# Reading a nanobody interface one replacement at a time

The target is a polymerase beta nucleotidyltransferase domain-containing protein from bacteria, and the sequence shown may be only one domain of it. Proteins with this kind of domain typically transfer nucleotides onto other molecules.

Target sequence: MNEKEKNNLIKKIAKRYSLRLLLLFGSQVEGKNLHSESDFDVAYLSAKKLTLRQETRMMLELSPYFRSENIDLVNLKEASPLLFYSVFQKCKVIYQENDLIFPSYRVYSFKKYIEAKPLYELKFQRFKEKIKTY

The binder is a nanobody, a single antibody domain of 122 residues that meets its target mainly through three loops, CDR1, CDR2 and CDR3. Residues are numbered straight along each chain, so the numbers differ from standard antibody schemes.

Starting nanobody: QVQLQESGGGLVQAGGSLRLSCAVSGSSISDNVNGWYRQAPGKQREFVASIGTFGYTIYRDSVKGRFTISRDNAKNTVYLQMNSLKPEDTAVYYCNALVISPGRPFELETYWGQGTQVTVSS

The two are predicted to dock like this:
Amino acid sequence: MNEKEKNNLIKKIAKRYSLRLLLLFGSQVEGKNLHSESDFDVAYLSAKKLTLRQETRMMLELSPYFRSENIDLVNLKEASPLLFYSVFQKCKVIYQENDLIFPSYRVYSFKKYIEAKPLYELKFQRFKEKIKTY
Amino acid sequence: QVQLQESGGGLVQAGGSLRLSCAVSGSSISDNVNGWYRQAPGKQREFVASIGTFGYTIYRDSVKGRFTISRDNAKNTVYLQMNSLKPEDTAVYYCNALVISPGRPFELETYWGQGTQVTVSS
């Protein structure tokens, strides 16, 4: 599939599921090769809430783009602040609704991470205290 | 139960043509991603072509312009038209279908045919 064909497929999928953003992340972006059964980790943001059935259909429709049936979808609206942030740190943009979507959500991901950071640090201090009493 | 059966393989001289058929039962091909794969002796199974639910087609680079995947929804059959065949196209050709599981509608399942031999002599 050439780049025009890939773009047309992705535009059809984005329209069907009201996608604002579609990102590839994880091992496929970090340059680490997994086995032939390796998953494609795909994060999405939709203007609507997708049912599990709709997510399953979207995975089926994305299969030709990745030449793989092993696709894991992550809904960015449901991701933890840490996961959200990590996705935007190392990813490839497959689709964005306009040129401002990805940059805007990358900034947002950092703000969410900073807001959550004190809780992570508190949990780490509690863990360190438990280790000292053993 | 989803079942796939290939036909149309055989012996052909280099430069010749063959048309493979994959009859699908138990699922509508318009709702599936269908593909063709091939495996030569001593080699791993490799991708040849696929056709998605939107009708978009994907080809292995080495077969682009020579092979055409298509489907006939009325016959529930997927085809692979192979033109300008070369000895390196010799393999067992398998069709497959990626389907939303009939029993578990939130999972994808892959079904394979038994394969058909294609032999291209020089």

The structures and the binding outcomes described here are all computed; none has been measured.

In the starting model, the nanobody lies across a largely helical surface of the target. CDR2 covers one side: the binder's F54 sits against the target's L9, K12, I13, R16 and E61, Y56 against N8, L9 and K12, and I58 against M1, P64 and R67. CDR3 covers the other. There L98, I100, F106 and L108 line up along a stretch from the target's L52 to L60, with L98 also reaching E69, and T110 hydrogen-bonds to E69. Between them, V33 of CDR1 rests on the target's L60 and P64, while F47, from the framework, lies against R67. It is a mostly greasy contact with charged residues around it. Each variant below changes one binder residue in the current lead, the best design so far.

1. What happens if E109, late in CDR3, is shortened to aspartate, E109D? The variant is predicted to bind more weakly, and the starting design stays the current lead. E109 has no lasting contact with the target, and the model finds no reliable placement for the variant. Aspartate keeps the negative charge on a shorter side chain, but the contacts do not explain why that matters.

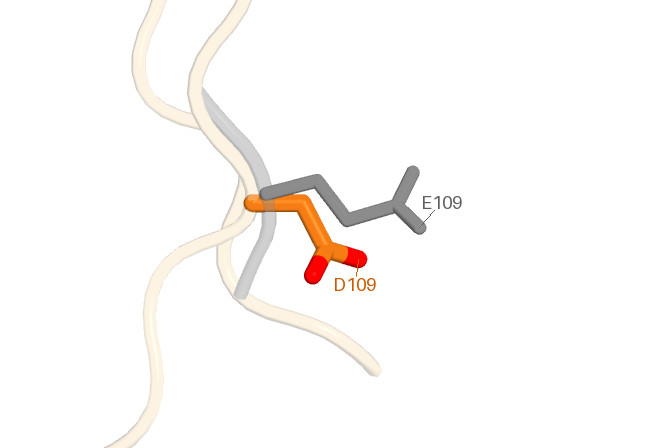
Close-up of E109D laid onto the earlier design's pose, with the old side chain in gray and the new one in orange; no target residue (blue) is close enough to be drawn. Each close-up shows one of several predicted models, with close polar atoms joined by dashes; the text counts only contacts that most of the models share.

2. Can the middle of CDR3 take a small polar residue, I100T? This replacement is expected to make a weaker binder, so the lead is unchanged. I100 lies against the target's T56, R57 and L60. With threonine the predicted complex is no longer dependable, so no new contacts can be read. A likely reason is that threonine's hydroxyl is a poor substitute for a fully nonpolar side chain beside L60.

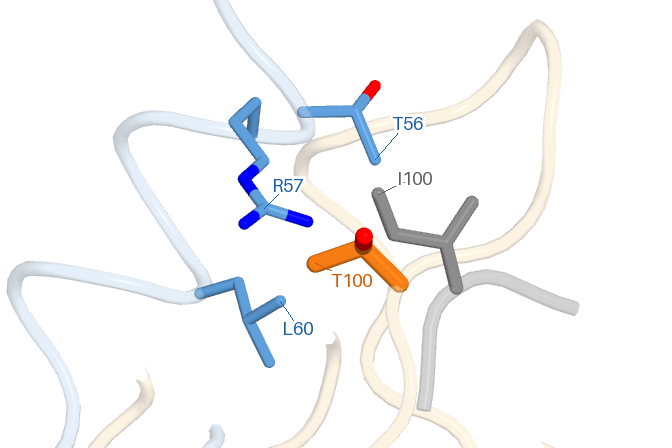
Close-up of I100T laid onto the earlier design's pose, near the target's T56, R57 and L60.

3. Would a histidine serve in place of the proline further along CDR3, P105H? The variant is predicted to bind more weakly and is set aside. P105 only grazes the target's R53 and T56, and once it is histidine the model cannot settle on a trustworthy arrangement. The larger, polar ring may be harder to fit here than compact proline, though such light contacts offer little evidence.

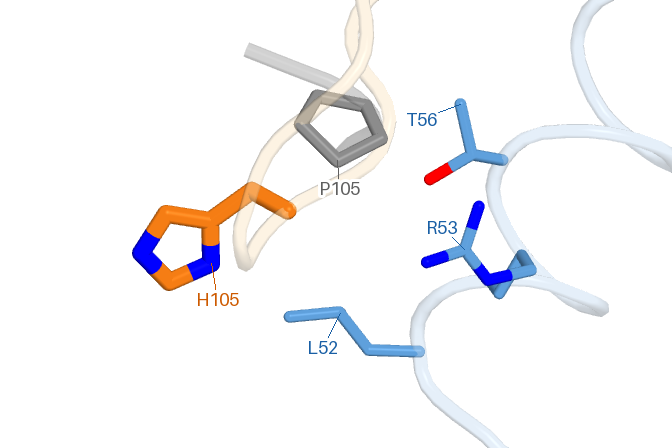
Close-up of P105H laid onto the earlier design's pose, near the target's L52, R53 and T56.

4. How does a positive charge fare at the start of CDR3's contact, L98K? It is predicted to weaken binding, and the current lead stays in place. L98 sits against the target's L60 and E69. Lysine might in principle pair with the acidic E69, but the model gives no reliable pose in which to see it. One plausible reason is the cost of placing a charge next to the nonpolar L60.

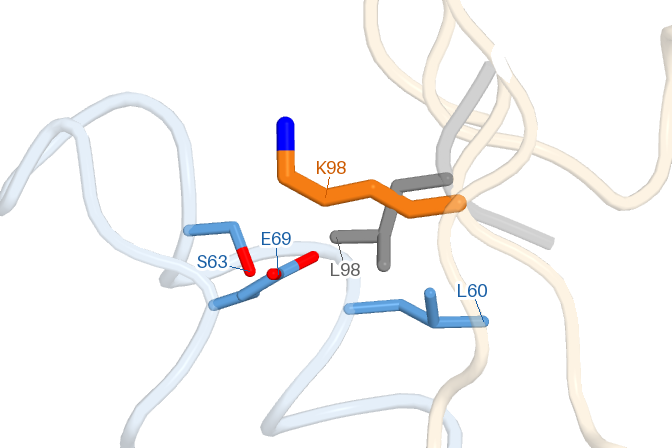
Close-up of L98K, near the target's L60, S63 and E69.

5. F106 is already a large aromatic residue in CDR3, so what does a larger one do, F106W? The variant is expected to be a weaker binder, and the lead does not change. F106 rests against the target's L52 and R53, and its backbone hydrogen-bonds to T56. The prediction for tryptophan is too uncertain to show whether any of this survives. The extra bulk may simply be hard to accommodate.

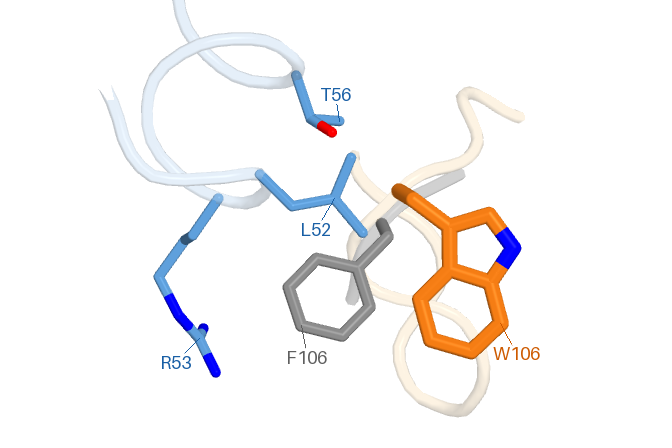
Close-up of F106W, near the target's L52, R53 and T56.

6. And if the same position loses its side chain altogether, F106G? This variant is predicted to bind more tightly and becomes the current lead. Glycine gives up the phenylalanine's packing and its backbone hydrogen bond, keeping only slight contact with the target's L52, T56 and M59. Next door, the backbone of P105 now hydrogen-bonds to T56, while L108 loses its contact with T56. Relief from bulk is a reasonable inference, since it also fits the tryptophan result.

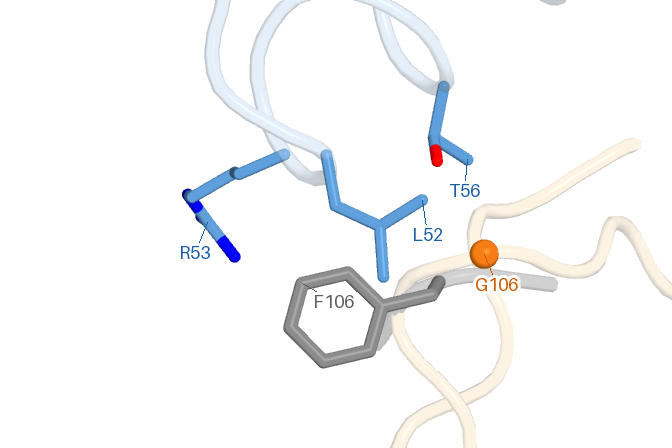
Close-up of F106G, near the target's L52, R53 and T56.

7. Can CDR1 offer a polar ring where it now has a small greasy residue, V33H? The variant is predicted to bind far more weakly, so the glycine-bearing lead is kept. V33 nestles against the target's L60 and P64, and with histidine the model loses any dependable view of the complex. Histidine is both larger and more polar than valine, which probably suits this nonpolar pair poorly.

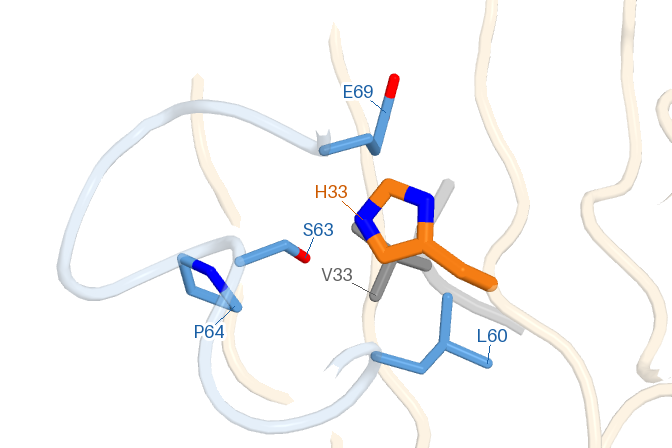
Close-up of V33H, near the target's L60, S63, P64 and E69.

8. With G106 now beside it, does P105 accept a large aromatic side chain, P105Y? The replacement is predicted to weaken binding greatly, and the lead stands. In the current lead, P105 hydrogen-bonds to the target's T56 through its backbone. No reliable pose emerges for tyrosine, so the fate of that bond is unknown. As with histidine, a bigger ring in place of proline may be the difficulty.

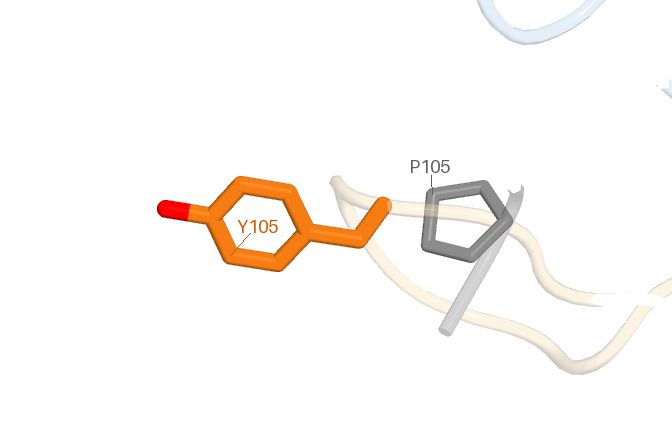
Close-up of P105Y; no target residue is close enough to be drawn.

9. What if V33 is trimmed rather than enlarged, V33A? This too is expected to be a far weaker binder, and it is not carried forward. Valine's contacts are again the target's L60 and P64, and the alanine variant has no placement that can be trusted. Alanine is nonpolar but smaller, so it probably fills less of the space beside those two residues.

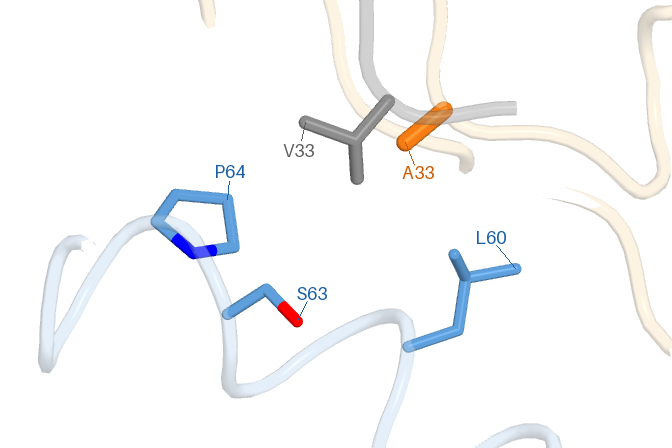
Close-up of V33A, near the target's L60, S63 and P64.

10. Leucine and isoleucine have the same atoms in a different arrangement; are they interchangeable near the end of CDR3, L108I? The variant is predicted to bind far more weakly, leaving the lead as it was. L108 lies against the target's M59 and L60, and the isoleucine version yields no steady model. Since size and polarity are essentially unchanged, the shape of the side chain is the likeliest cause.

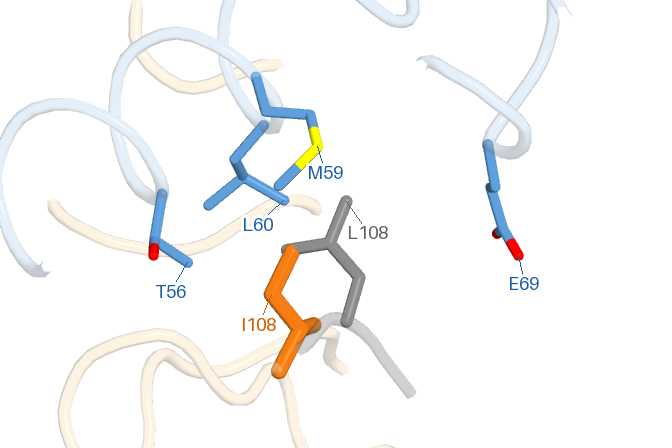
Close-up of L108I, near the target's T56, M59, L60 and E69.

11. In CDR2, what follows from exchanging an aromatic residue for an aliphatic one, Y56I? The variant is predicted to bind more tightly and is the new current lead. Y56 sits against the target's N8, L9 and K12; I56 keeps all three and adds E5. Elsewhere, I58 loses its contact with R67. A wholly nonpolar side chain may suit L9 better than tyrosine with its hydroxyl, although the neighboring residues are mostly polar.

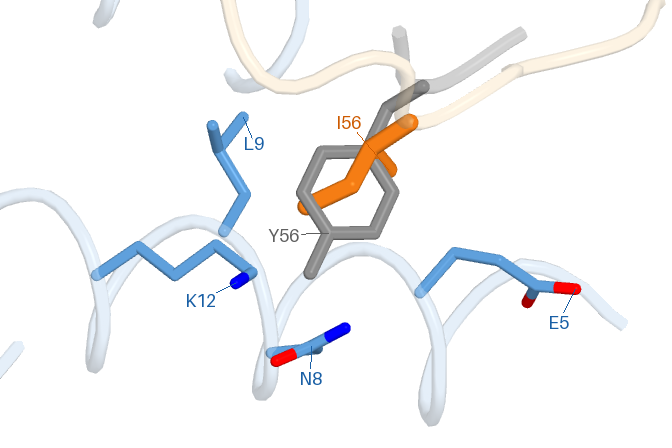
Close-up of Y56I, near the target's E5, N8, L9 and K12.

12. Two positions along, how does a larger aromatic side chain behave, I58F? It is predicted to strengthen binding, and the current lead now carries G106, I56 and F58. I58 reaches only N2 and P64 on the target at this stage. F58 keeps both and extends to E5, K6 and L9. The broader contact fits the larger side chain and probably accounts for the gain.

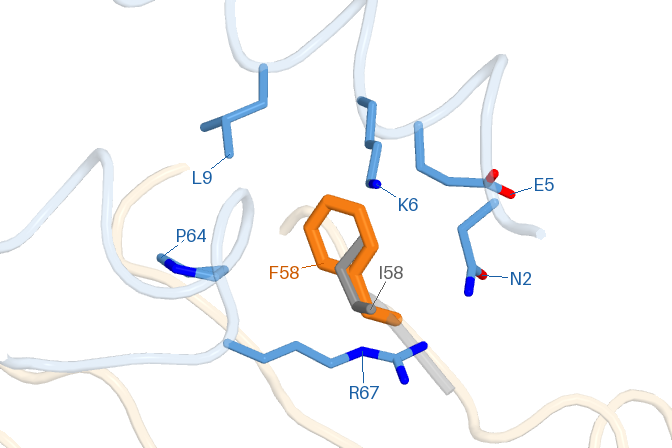
Close-up of I58F, near the target's N2, E5, K6, L9, P64 and R67.

13. V99 stands between two CDR3 contact residues; does it matter if it turns polar, V99T? The variant is predicted to bind about as tightly as the current lead, which is kept. Valine and threonine alike make only slight contact with the target's L60. A backbone hydrogen bond from the binder's Y59 to R67 disappears, without a clear predicted cost. Threonine is close to valine in size, and so light a contact may ask little of the side chain.

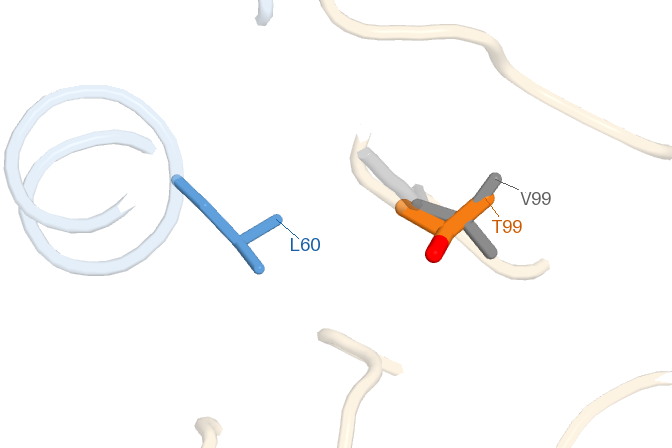
Close-up of V99T, near the target's L60.

14. Threonine has been tried at position 100; what about valine, similar in size but nonpolar, I100V? Predicted binding is essentially level with the lead, and the isoleucine stays. I100 touches the target's T56, R57 and L60, whereas V100 holds on to T56 alone. The lost contacts do not show up as a weaker prediction. Set beside I100T, this suggests that staying nonpolar matters more here than exact size, though the two were tried in different leads.

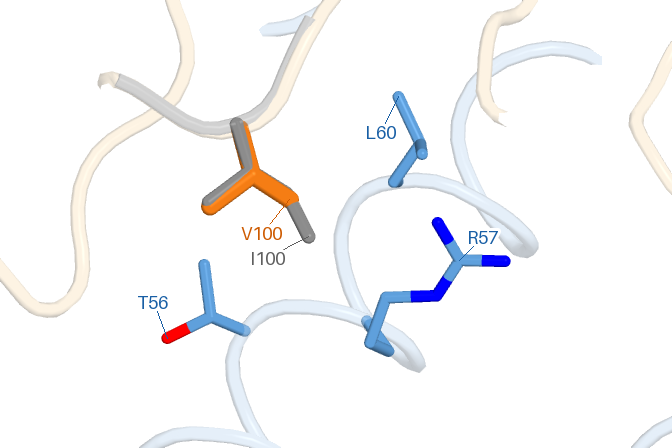
Close-up of I100V, near the target's T56, R57 and L60.

15. Does a longer acidic side chain in CDR1 change anything, D31E? The variant is expected to bind about as well as the current lead, which remains. D31 lightly touches the target's R57 and L60, and E31 does the same. The negative charge is kept and the contacts do not change, so a level result is unsurprising.

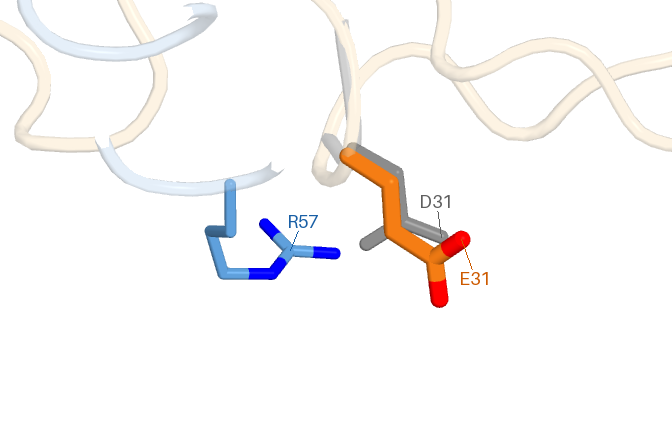
Close-up of D31E, near the target's R57.

16. Now that position 58 holds phenylalanine, how does a small aliphatic residue compare, F58V? The variant is predicted to bind far more weakly, and F58 stays. Phenylalanine spans the target's N2, E5, K6, L9 and P64; valine meets only M1. I56 also loses E5, and the backbone of Y59 loses its hydrogen bonds to N2 and R67. A new salt bridge between the binder's D31 and the target's R57 does not offset this. Valine is probably too small to cover the same patch.

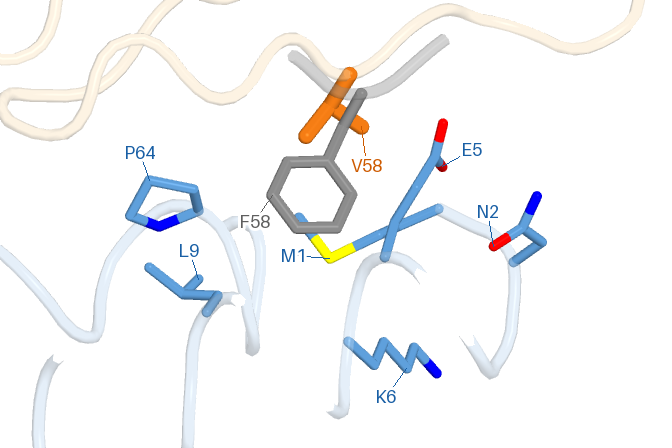
Close-up of F58V, near the target's M1, N2, E5, K6, L9 and P64.

17. Could L108 also give way to phenylalanine, L108F? It is predicted to weaken binding, and the lead is unchanged. L108 rests against the target's M59 and L60. F108 keeps M59 but exchanges L60 for E69. Swapping a nonpolar neighbor for an acidic one is a plausible reason, as a larger aromatic side chain gains little from a charged partner.

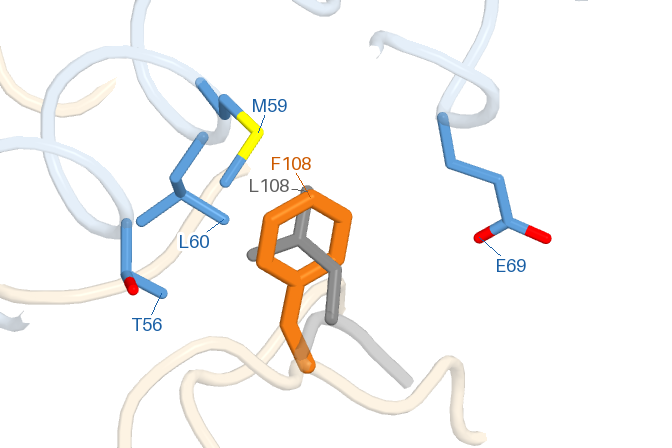
Close-up of L108F, near the target's T56, M59, L60 and E69.

18. Last in CDR2, can a positive charge make use of the target's acidic E5, T57R? Predicted binding stays about the same, so the current lead is kept. The binder's T57 only brushes E5, and arginine does no more than that. The charges are opposite, but the model shows no salt bridge, which fits the lack of change.

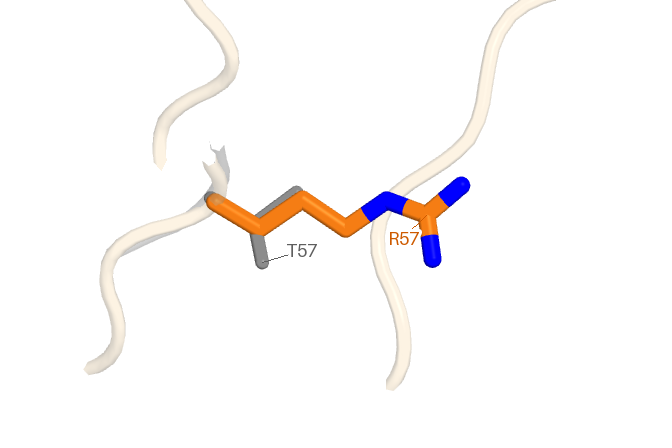
Close-up of T57R; no target residue is close enough to be drawn.

The best design overall is therefore the one carrying F106G, Y56I and I58F, and it is predicted to bind far more tightly than the starting nanobody.

Final nanobody: QVQLQESGGGLVQAGGSLRLSCAVSGSSISDNVNGWYRQAPGKQREFVASIGTFGITFYRDSVKGRFTISRDNAKNTVYLQMNSLKPEDTAVYYCNALVISPGRPGELETYWGQGTQVTVSS

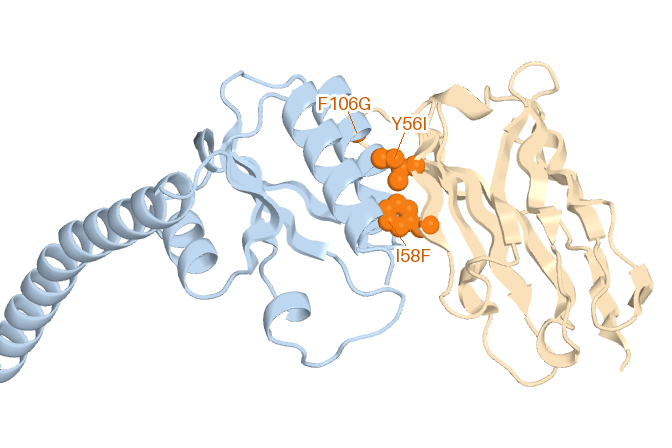
The whole final complex, with the target in pale blue, the binder in pale orange and the side chains that differ from the start as orange spheres.

What does this target want from a binder? The predictions favor a nonpolar surface shaped closely to the helices, with polar contacts at its edges. In CDR2, position 58 rewards a large aromatic side chain that spans N2 to P64: phenylalanine is predicted to do better than isoleucine, and valine far worse. Position 56 favors isoleucine over tyrosine against N8, L9 and K12, and F54 fills the neighboring ground around I13 and R16, though it was never varied.

Around the target's L60, the fit is more exacting. Position 33 favors valine, with both a smaller and a larger, polar residue predicted to be far weaker. Position 108 favors leucine over isoleucine and phenylalanine. Position 100 appears to need a nonpolar side chain, isoleucine or valine, and position 98 favors leucine over lysine.

Where CDR3 passes T56, less is better: glycine at 106 and proline at 105 are favored over the bulkier rings tried there. Other contacts in the final model, namely F47 against R67, T110 with E69, and a salt bridge from the binder's K64 to E5, are untested but reasonable to keep.

The predictions advise against polar or charged residues facing L60, bulk at 105 and 106, and small side chains at 58. They also caution against expecting much from positions that only graze the target: changes at 31, 57 and 99 made little predicted difference. Grazing contact is no guarantee of freedom, however, since E109D looked weaker with no contact to explain it. Many of the weaker variants also lacked a reliable pose, so the reasons given for them remain inferences.